Reading a nanobody interface on a Helicobacter DUF779 protein

The surface this nanobody covers on its target, a DUF779 domain-containing protein from Helicobacter, is built from strand, helix and loop, and mixes aromatic rings with charged side chains. Every structure here is predicted, and every change in binding is a computer model's judgement of that structure rather than a measurement.

Target: MRVLLMGVPKVILTEEARALIQELKASHPDFIFYQSCGCCDGSVVYVYDRADFKLGDNDICLGSVGGVEFYMHKNQYAYQKHTQLILSVKPIEASEYSLEYGMGKSFEIKSRLFTSEELKAIEQEII

Starting nanobody: EVQLVESGGGVVQPGGSLRLSCVASRISYELYIMAWYRQTPGNQRDWLATIFKTGRTNYADSVKGRFTVSRDNAKNTVYLQMNSLRPEDTALYYCRDVQYDYWGQGTLVTVSS

This is the structural model for those sequences.
Amino acid sequence: MRVLLMGVPKVILTEEARALIQELKASHPDFIFYQSCGCCDGSVVYVYDRADFKLGDNDICLGSVGGVEFYMHKNQYAYQKHTQLILSVKPIEASEYSLEYGMGKSFEIKSRLFTSEELKAIEQEII
Amino acid sequence: EVQLVESGGGVVQPGGSLRLSCVASRISYELYIMAWYRQTPGNQRDWLATIFKTGRTNYADSVKGRFTVSRDNAKNTVYLQMNSLRPEDTALYYCRDVQYDYWGQGTLVTVSS
Repeated sequence: MRVLLMGVPKVILTEEARALIQELKASHPDFIFYQSCGCCDGSVVYVYDRADFKLGDNDICLGSVGGVEFYMHKNQYAYQKHTQLILSVKPIEASEYSLEYGMGKSFEIKSRLFTSEELKAIEQEII
Repeated sequence: EVQLVESGGGVVQPGGSLRLSCVASRISYELYIMAWYRQTPGNQRDWLATIFKTGRTNYADSVKGRFTVSRDNAKNTVYLQMNSLRPEDTALYYCRDVQYDYWGQGTLVTVSS
């Protein structure tokens, strides 16, 4: 299921994140983002080669950022329906399971609440 | 449910080699992202190596150049080749299915003269 709305995207990216995506595409032409449902931190985003990751029926696509699809479990989406996710970069080594591992920087997710006007637009678009 | 089973541990002299294996208990269970860890008493598990379904690998600095992770998808098996073993490599070695957080029971490696 895809939940990207044209006027109010669920996921957006910073210019630093756009640059890192382009850097990764040079070596990995078909990868995805996956935000895990971590029990302790809850905000870890991973980068996987599509062939390395088993997407299940309960994983939903939130849209594309920089030409790359972004997934999460539907239960986590339900808790985050009212926030916009902002894909950014931190100067900290990535998880050893993530494609950017070894580059000295990693993707991270920040979030903000949608405004009331944005929420109205989202609800009207879904109907 | 899936069980992971490690094997190949044993006693070896310093400088020796061992090859560990990890299999899934169900033949139909496809291994995706797999990792090796080790643990000494009183300490947390240390990550050693990851192998992806595509064959890409990552290694911890402490074992890079001495350990090699590999996989045989036809046999549904992941391996850890350990060379130039040192006494500090003595530990209980685990494989992990990273996506679903399944662990094996571990296989003991002892490096002593």

Numbering runs sequentially along each chain, without an antibody scheme. The binder's CDR1 and CDR2 loops meet the stretch around target D52, while CDR3 and nearby framework residues reach target Y97. Each mutant is made from the current lead, initially the starting nanobody, and compared with it.

What happens with T50E in the binder's CDR2? Prediction: binding is far weaker. Threonine rests against target Y97. Glutamate still reaches that ring but also presses against target E96, so repulsion between like charges is a likely cause.

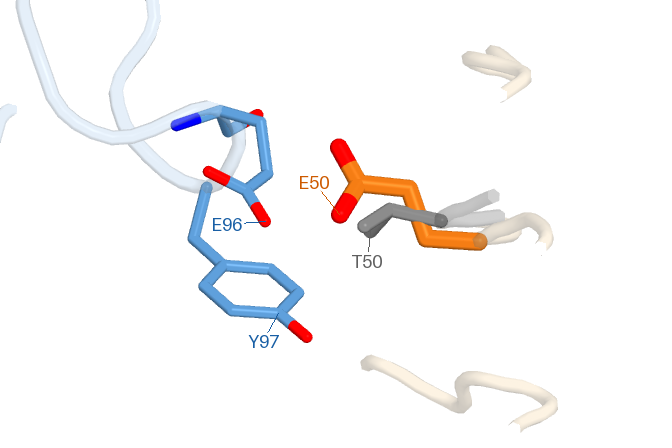
T50E beside target E96 and Y97, with the old side chain gray, the new one orange and target residues blue. Throughout, dashed lines are the polar contacts of just the one model drawn; a bond that most other predictions lack is treated as absent in the text.

How does Q99G in CDR3 fare? Prediction: it scores far below the current lead. Glutamine lies against target F53 and K54 and hydrogen bonds to the K54 backbone. Glycine, with no side chain, keeps none of this, which probably accounts for the drop.

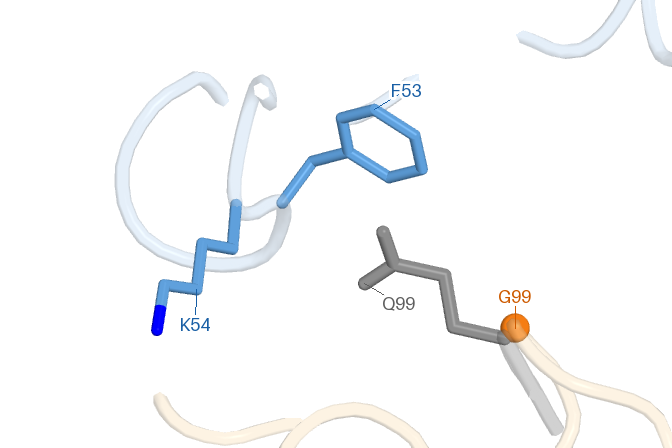
Q99G with target F53 and K54.

And Q99Y at the same position? Prediction: the mutant ranks worse. Tyrosine touches the same target residues and also bonds to the K54 backbone, so the contacts alone do not explain the loss. The rigid ring may fit less comfortably than glutamine.

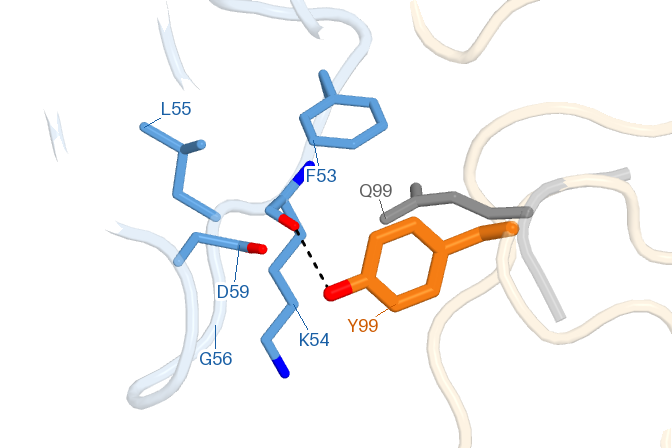
Q99Y with target F53, K54 and their neighbours.

What comes of pairing I33L in CDR1 with F52R in CDR2? Prediction: affinity is far lower. In the current lead, binder I33 contacts target Y48, and binder F52 lies against target D52 and Y97. The mutant cannot be placed reliably on the target, so its contacts are unknown and neither replacement can be singled out.

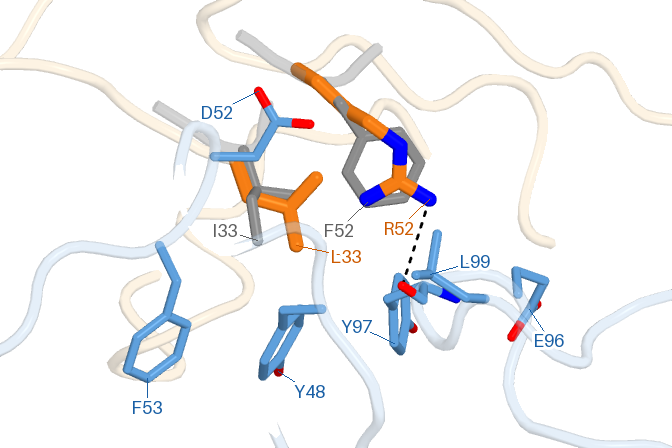
I33L and F52R near target Y48, D52 and Y97.

What about Y29D with I33M, both in CDR1? Prediction: this mutant scores above the starting nanobody and becomes the current lead. Position 29 has no lasting hold on the target before or after. Flexible methionine keeps isoleucine's contact with target Y48 and adds target F53. That could help, but the gain belongs to the pair.

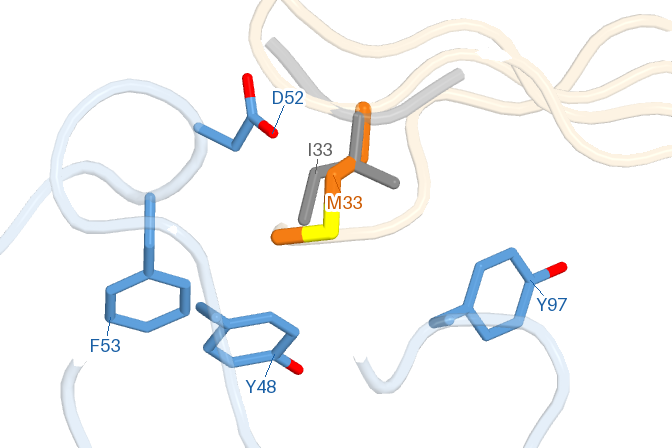
I33M among target Y48, D52, F53 and Y97.

Where does Y32I in CDR1 rank? Prediction: far worse than the current lead. Isoleucine touches target D52, F53 and K54, as tyrosine does, though binder M33 now meets target Y97 instead of F53. A short branched chain probably covers this stretch less well than a broad ring.

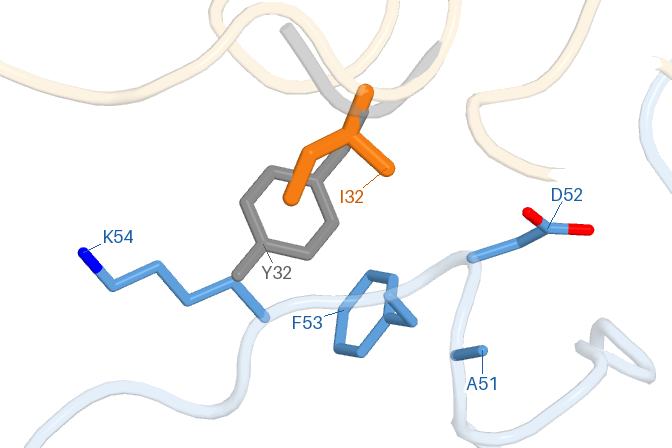
Y32I with target A51, D52, F53 and K54.

What does Y100D do in CDR3? Prediction: binding is essentially unchanged, and the current lead stays. Tyrosine only grazes target K54, whereas aspartate forms a salt bridge with it, and binder R56 gains another with target D49. Exposed charge pairs often yield little because they must compete with water, as may happen here.

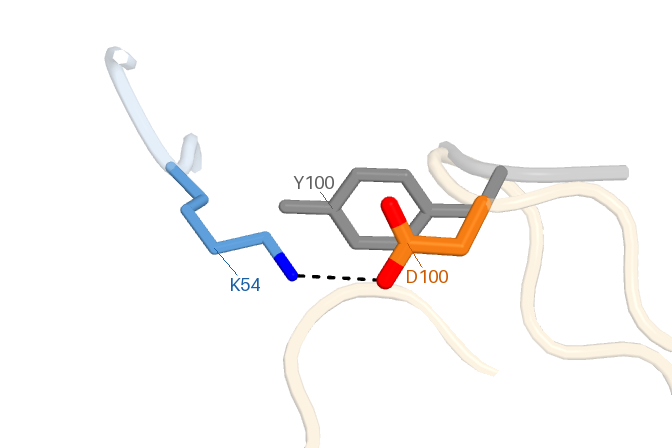
Y100D beside target K54.

How do M33Y in CDR1 and T54R in CDR2 fare together? Prediction: they score far below the current lead. Beforehand, methionine contacts target Y48 and F53, while threonine sits against target A51 and D52, hydrogen bonding to D52 through both backbone and side chain. No dependable binding geometry emerges for the mutant. Either bulkier residue might crowd the interface.

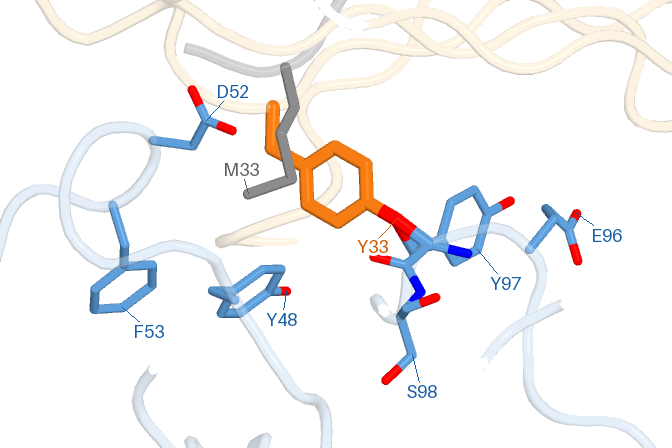
M33Y with target Y48, D52, F53 and Y97.

What follows from T50V in CDR2? Prediction: affinity is higher, and the replacement joins the current lead. Valine has nearly threonine's shape, with a methyl in place of the hydroxyl. It keeps the contact with target Y97, and binder W47 now reaches that ring too. Together with T50E, this suggests that the spot prefers a small nonpolar group.

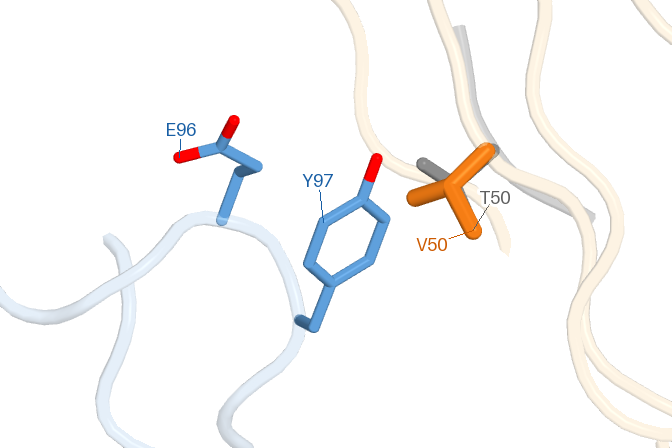
T50V beside target E96 and Y97.

How does Q99E in CDR3 compare? Prediction: it ranks worse, despite new contacts elsewhere. Glutamate loses both target F53 and the hydrogen bond to the target K54 backbone, and only brushes that lysine. Unlike glutamine's amide, its carboxylate cannot donate a hydrogen bond, which may outweigh any attraction to the positive charge.

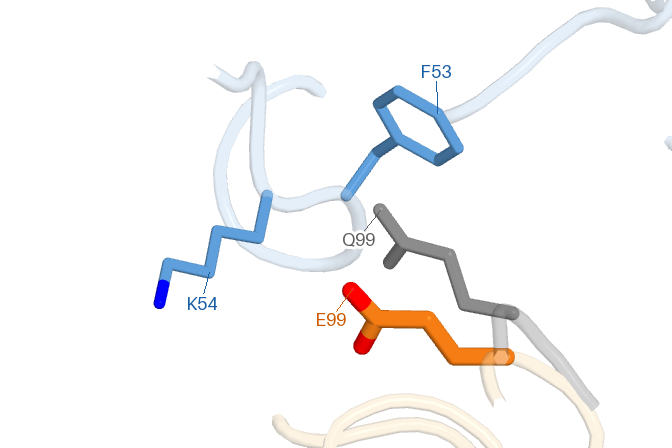
Q99E with target F53 and K54.

What is the effect of Y32R in CDR1? Prediction: binding is far weaker. Of tyrosine's contacts with target D52, F53 and K54, arginine retains only a faint touch on K54. The nanobody shifts, and binder K53 and T54 lose their backbone hydrogen bonds to target D52. New CDR3 contacts with target Y34 and D59 apparently do not compensate.

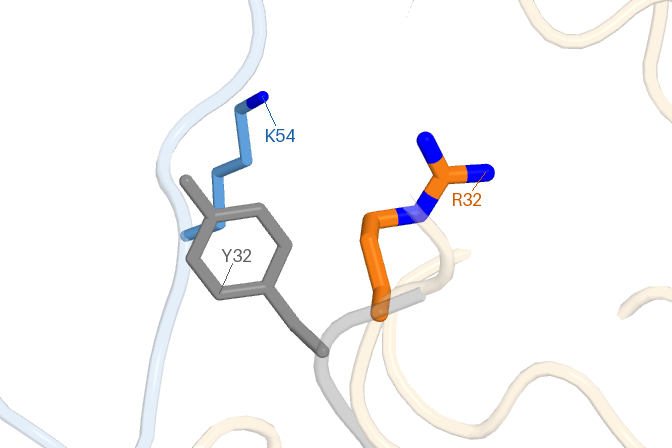
Y32R near target K54, with the old binder laid onto the new pose.

And the opposite charge, Y32D? Prediction: this mutant scores far below the current lead. Aspartate makes no stable contact with the target, even with target K54 nearby. Hydrophobic, positive and negative replacements all rank much lower, which points to a need for tyrosine's size and flat shape.

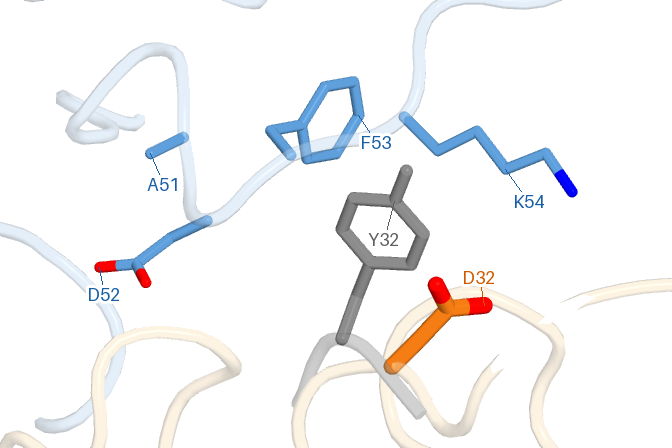
Y32D with target A51, D52, F53 and K54.

What does V98P do in CDR3? Prediction: it ranks about level, so valine stays. Proline, also compact and nonpolar, keeps the contact with target Y97. Neighbouring contacts rearrange, with binder F52 gaining target Y48 and binder W47 losing Y97, to no net effect.

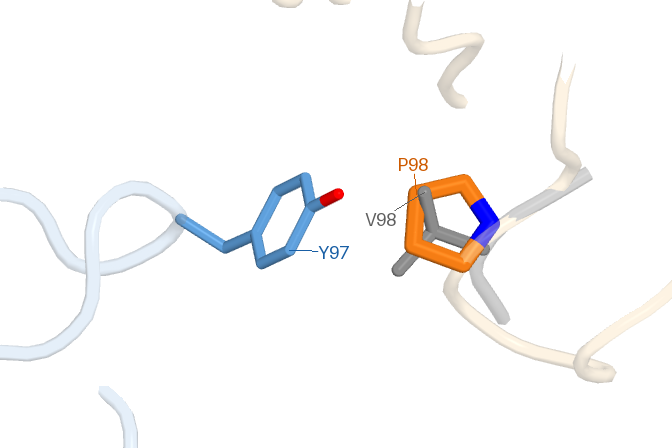
V98P beside target Y97.

What about V98K instead? Prediction: binding is stronger, and this becomes the current lead. Lysine holds on to target Y97 and extends to target Y46, although binder W47 loses Y97. Its long hydrocarbon stem and positive tip both suit aromatic rings, so reaching the second tyrosine plausibly explains the gain.

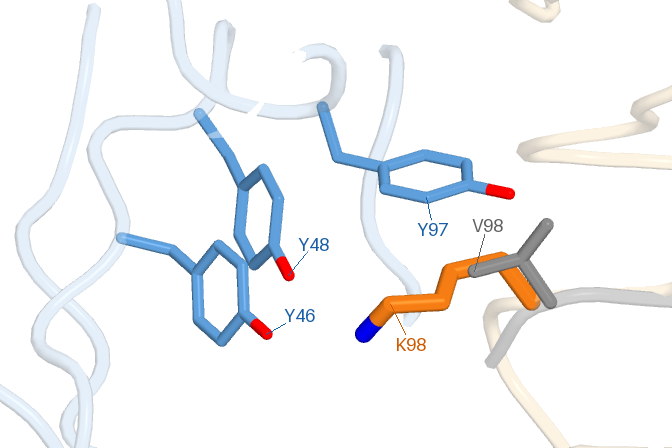
K98 of the V98K mutant among target Y46, Y48 and Y97.

How does M33I, restoring the original CDR1 residue, compare? Prediction: affinity is about the same, and methionine is retained. Isoleucine keeps target Y48 and trades target F53 for Y97. Either hydrophobic residue seems adequate here, which cautions against crediting methionine alone for the earlier gain with Y29D.

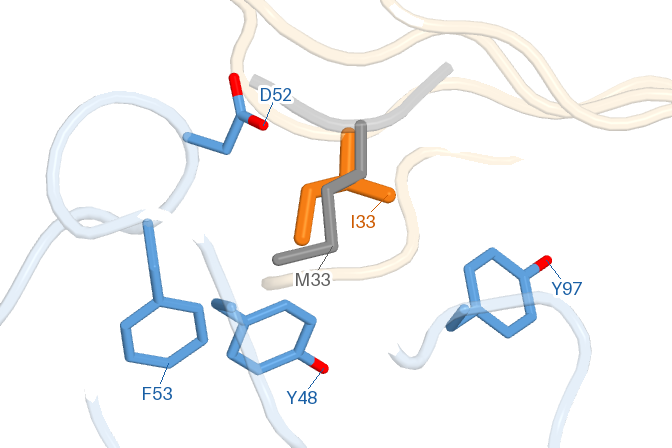
M33I among target Y48, D52, F53 and Y97.

What happens with R96E in the binder's CDR3? Prediction: it scores below the current lead. Arginine and glutamate both merely skim target Y97, and binder W47 loses its contact with target Y101. The direct contacts explain little, though added negative charge may be unwelcome on a patch with several acidic residues.

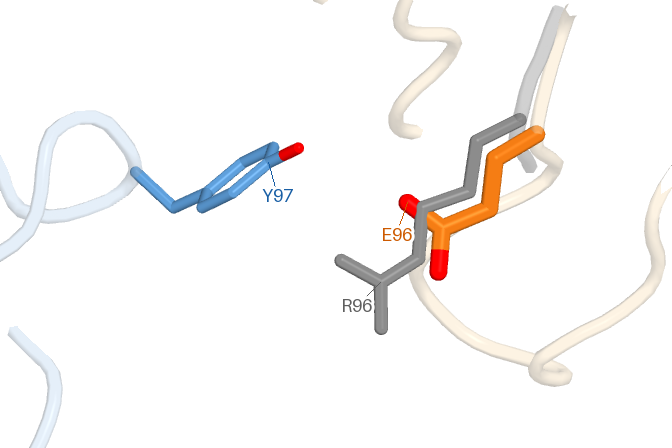
Binder R96E beside target Y97.

Where do K98V and Q99Y together in CDR3 rank? Prediction: worse than the current lead. Valine keeps target Y97 but gives up Y46, while tyrosine preserves glutamine's contacts with target F53 and K54. Each residue has already ranked below its alternative in a single replacement, so both probably contribute.

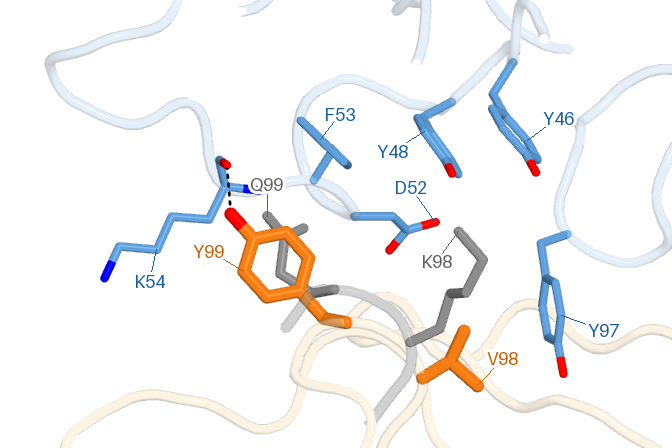
K98V and Q99Y near target Y46, F53, K54 and Y97.

The best design overall carries Y29D, I33M, T50V and V98K, and its predicted affinity is far higher than that of the starting nanobody.

Final nanobody: EVQLVESGGGVVQPGGSLRLSCVASRISDELYMMAWYRQTPGNQRDWLAVIFKTGRTNYADSVKGRFTVSRDNAKNTVYLQMNSLRPEDTALYYCRDKQYDYWGQGTLVTVSS

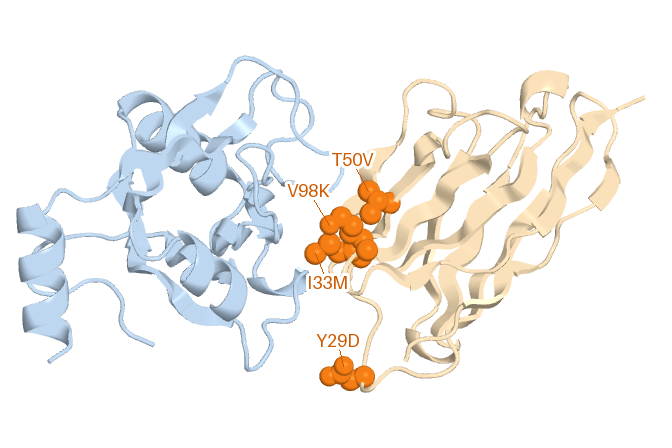
The final complex, target pale blue and binder pale orange, with side chains that differ from the start shown as orange spheres.

The predictions favor a binder that holds two neighbouring patches. On target D52, F53 and K54, they favor tyrosine at binder position 32 and glutamine at 99, ahead of every alternative tried. Binder F52, K53, T54 and R56 surround target D52 with close packing, hydrogen bonds and a salt bridge, though none is tested alone. Methionine or isoleucine serves at 33, against target Y48.

Around target Y97, where binder Y37 supplies a hydrogen bond, the predictions favor small, nonpolar valine at 50 and a lysine at 98 long enough to reach target Y46. They disfavor glutamate at binder 50, 96 or 99, loss of the ring at 32, and removal of the side chain at 99. An extra salt bridge at the edge, as from position 100, brings no predicted benefit by itself.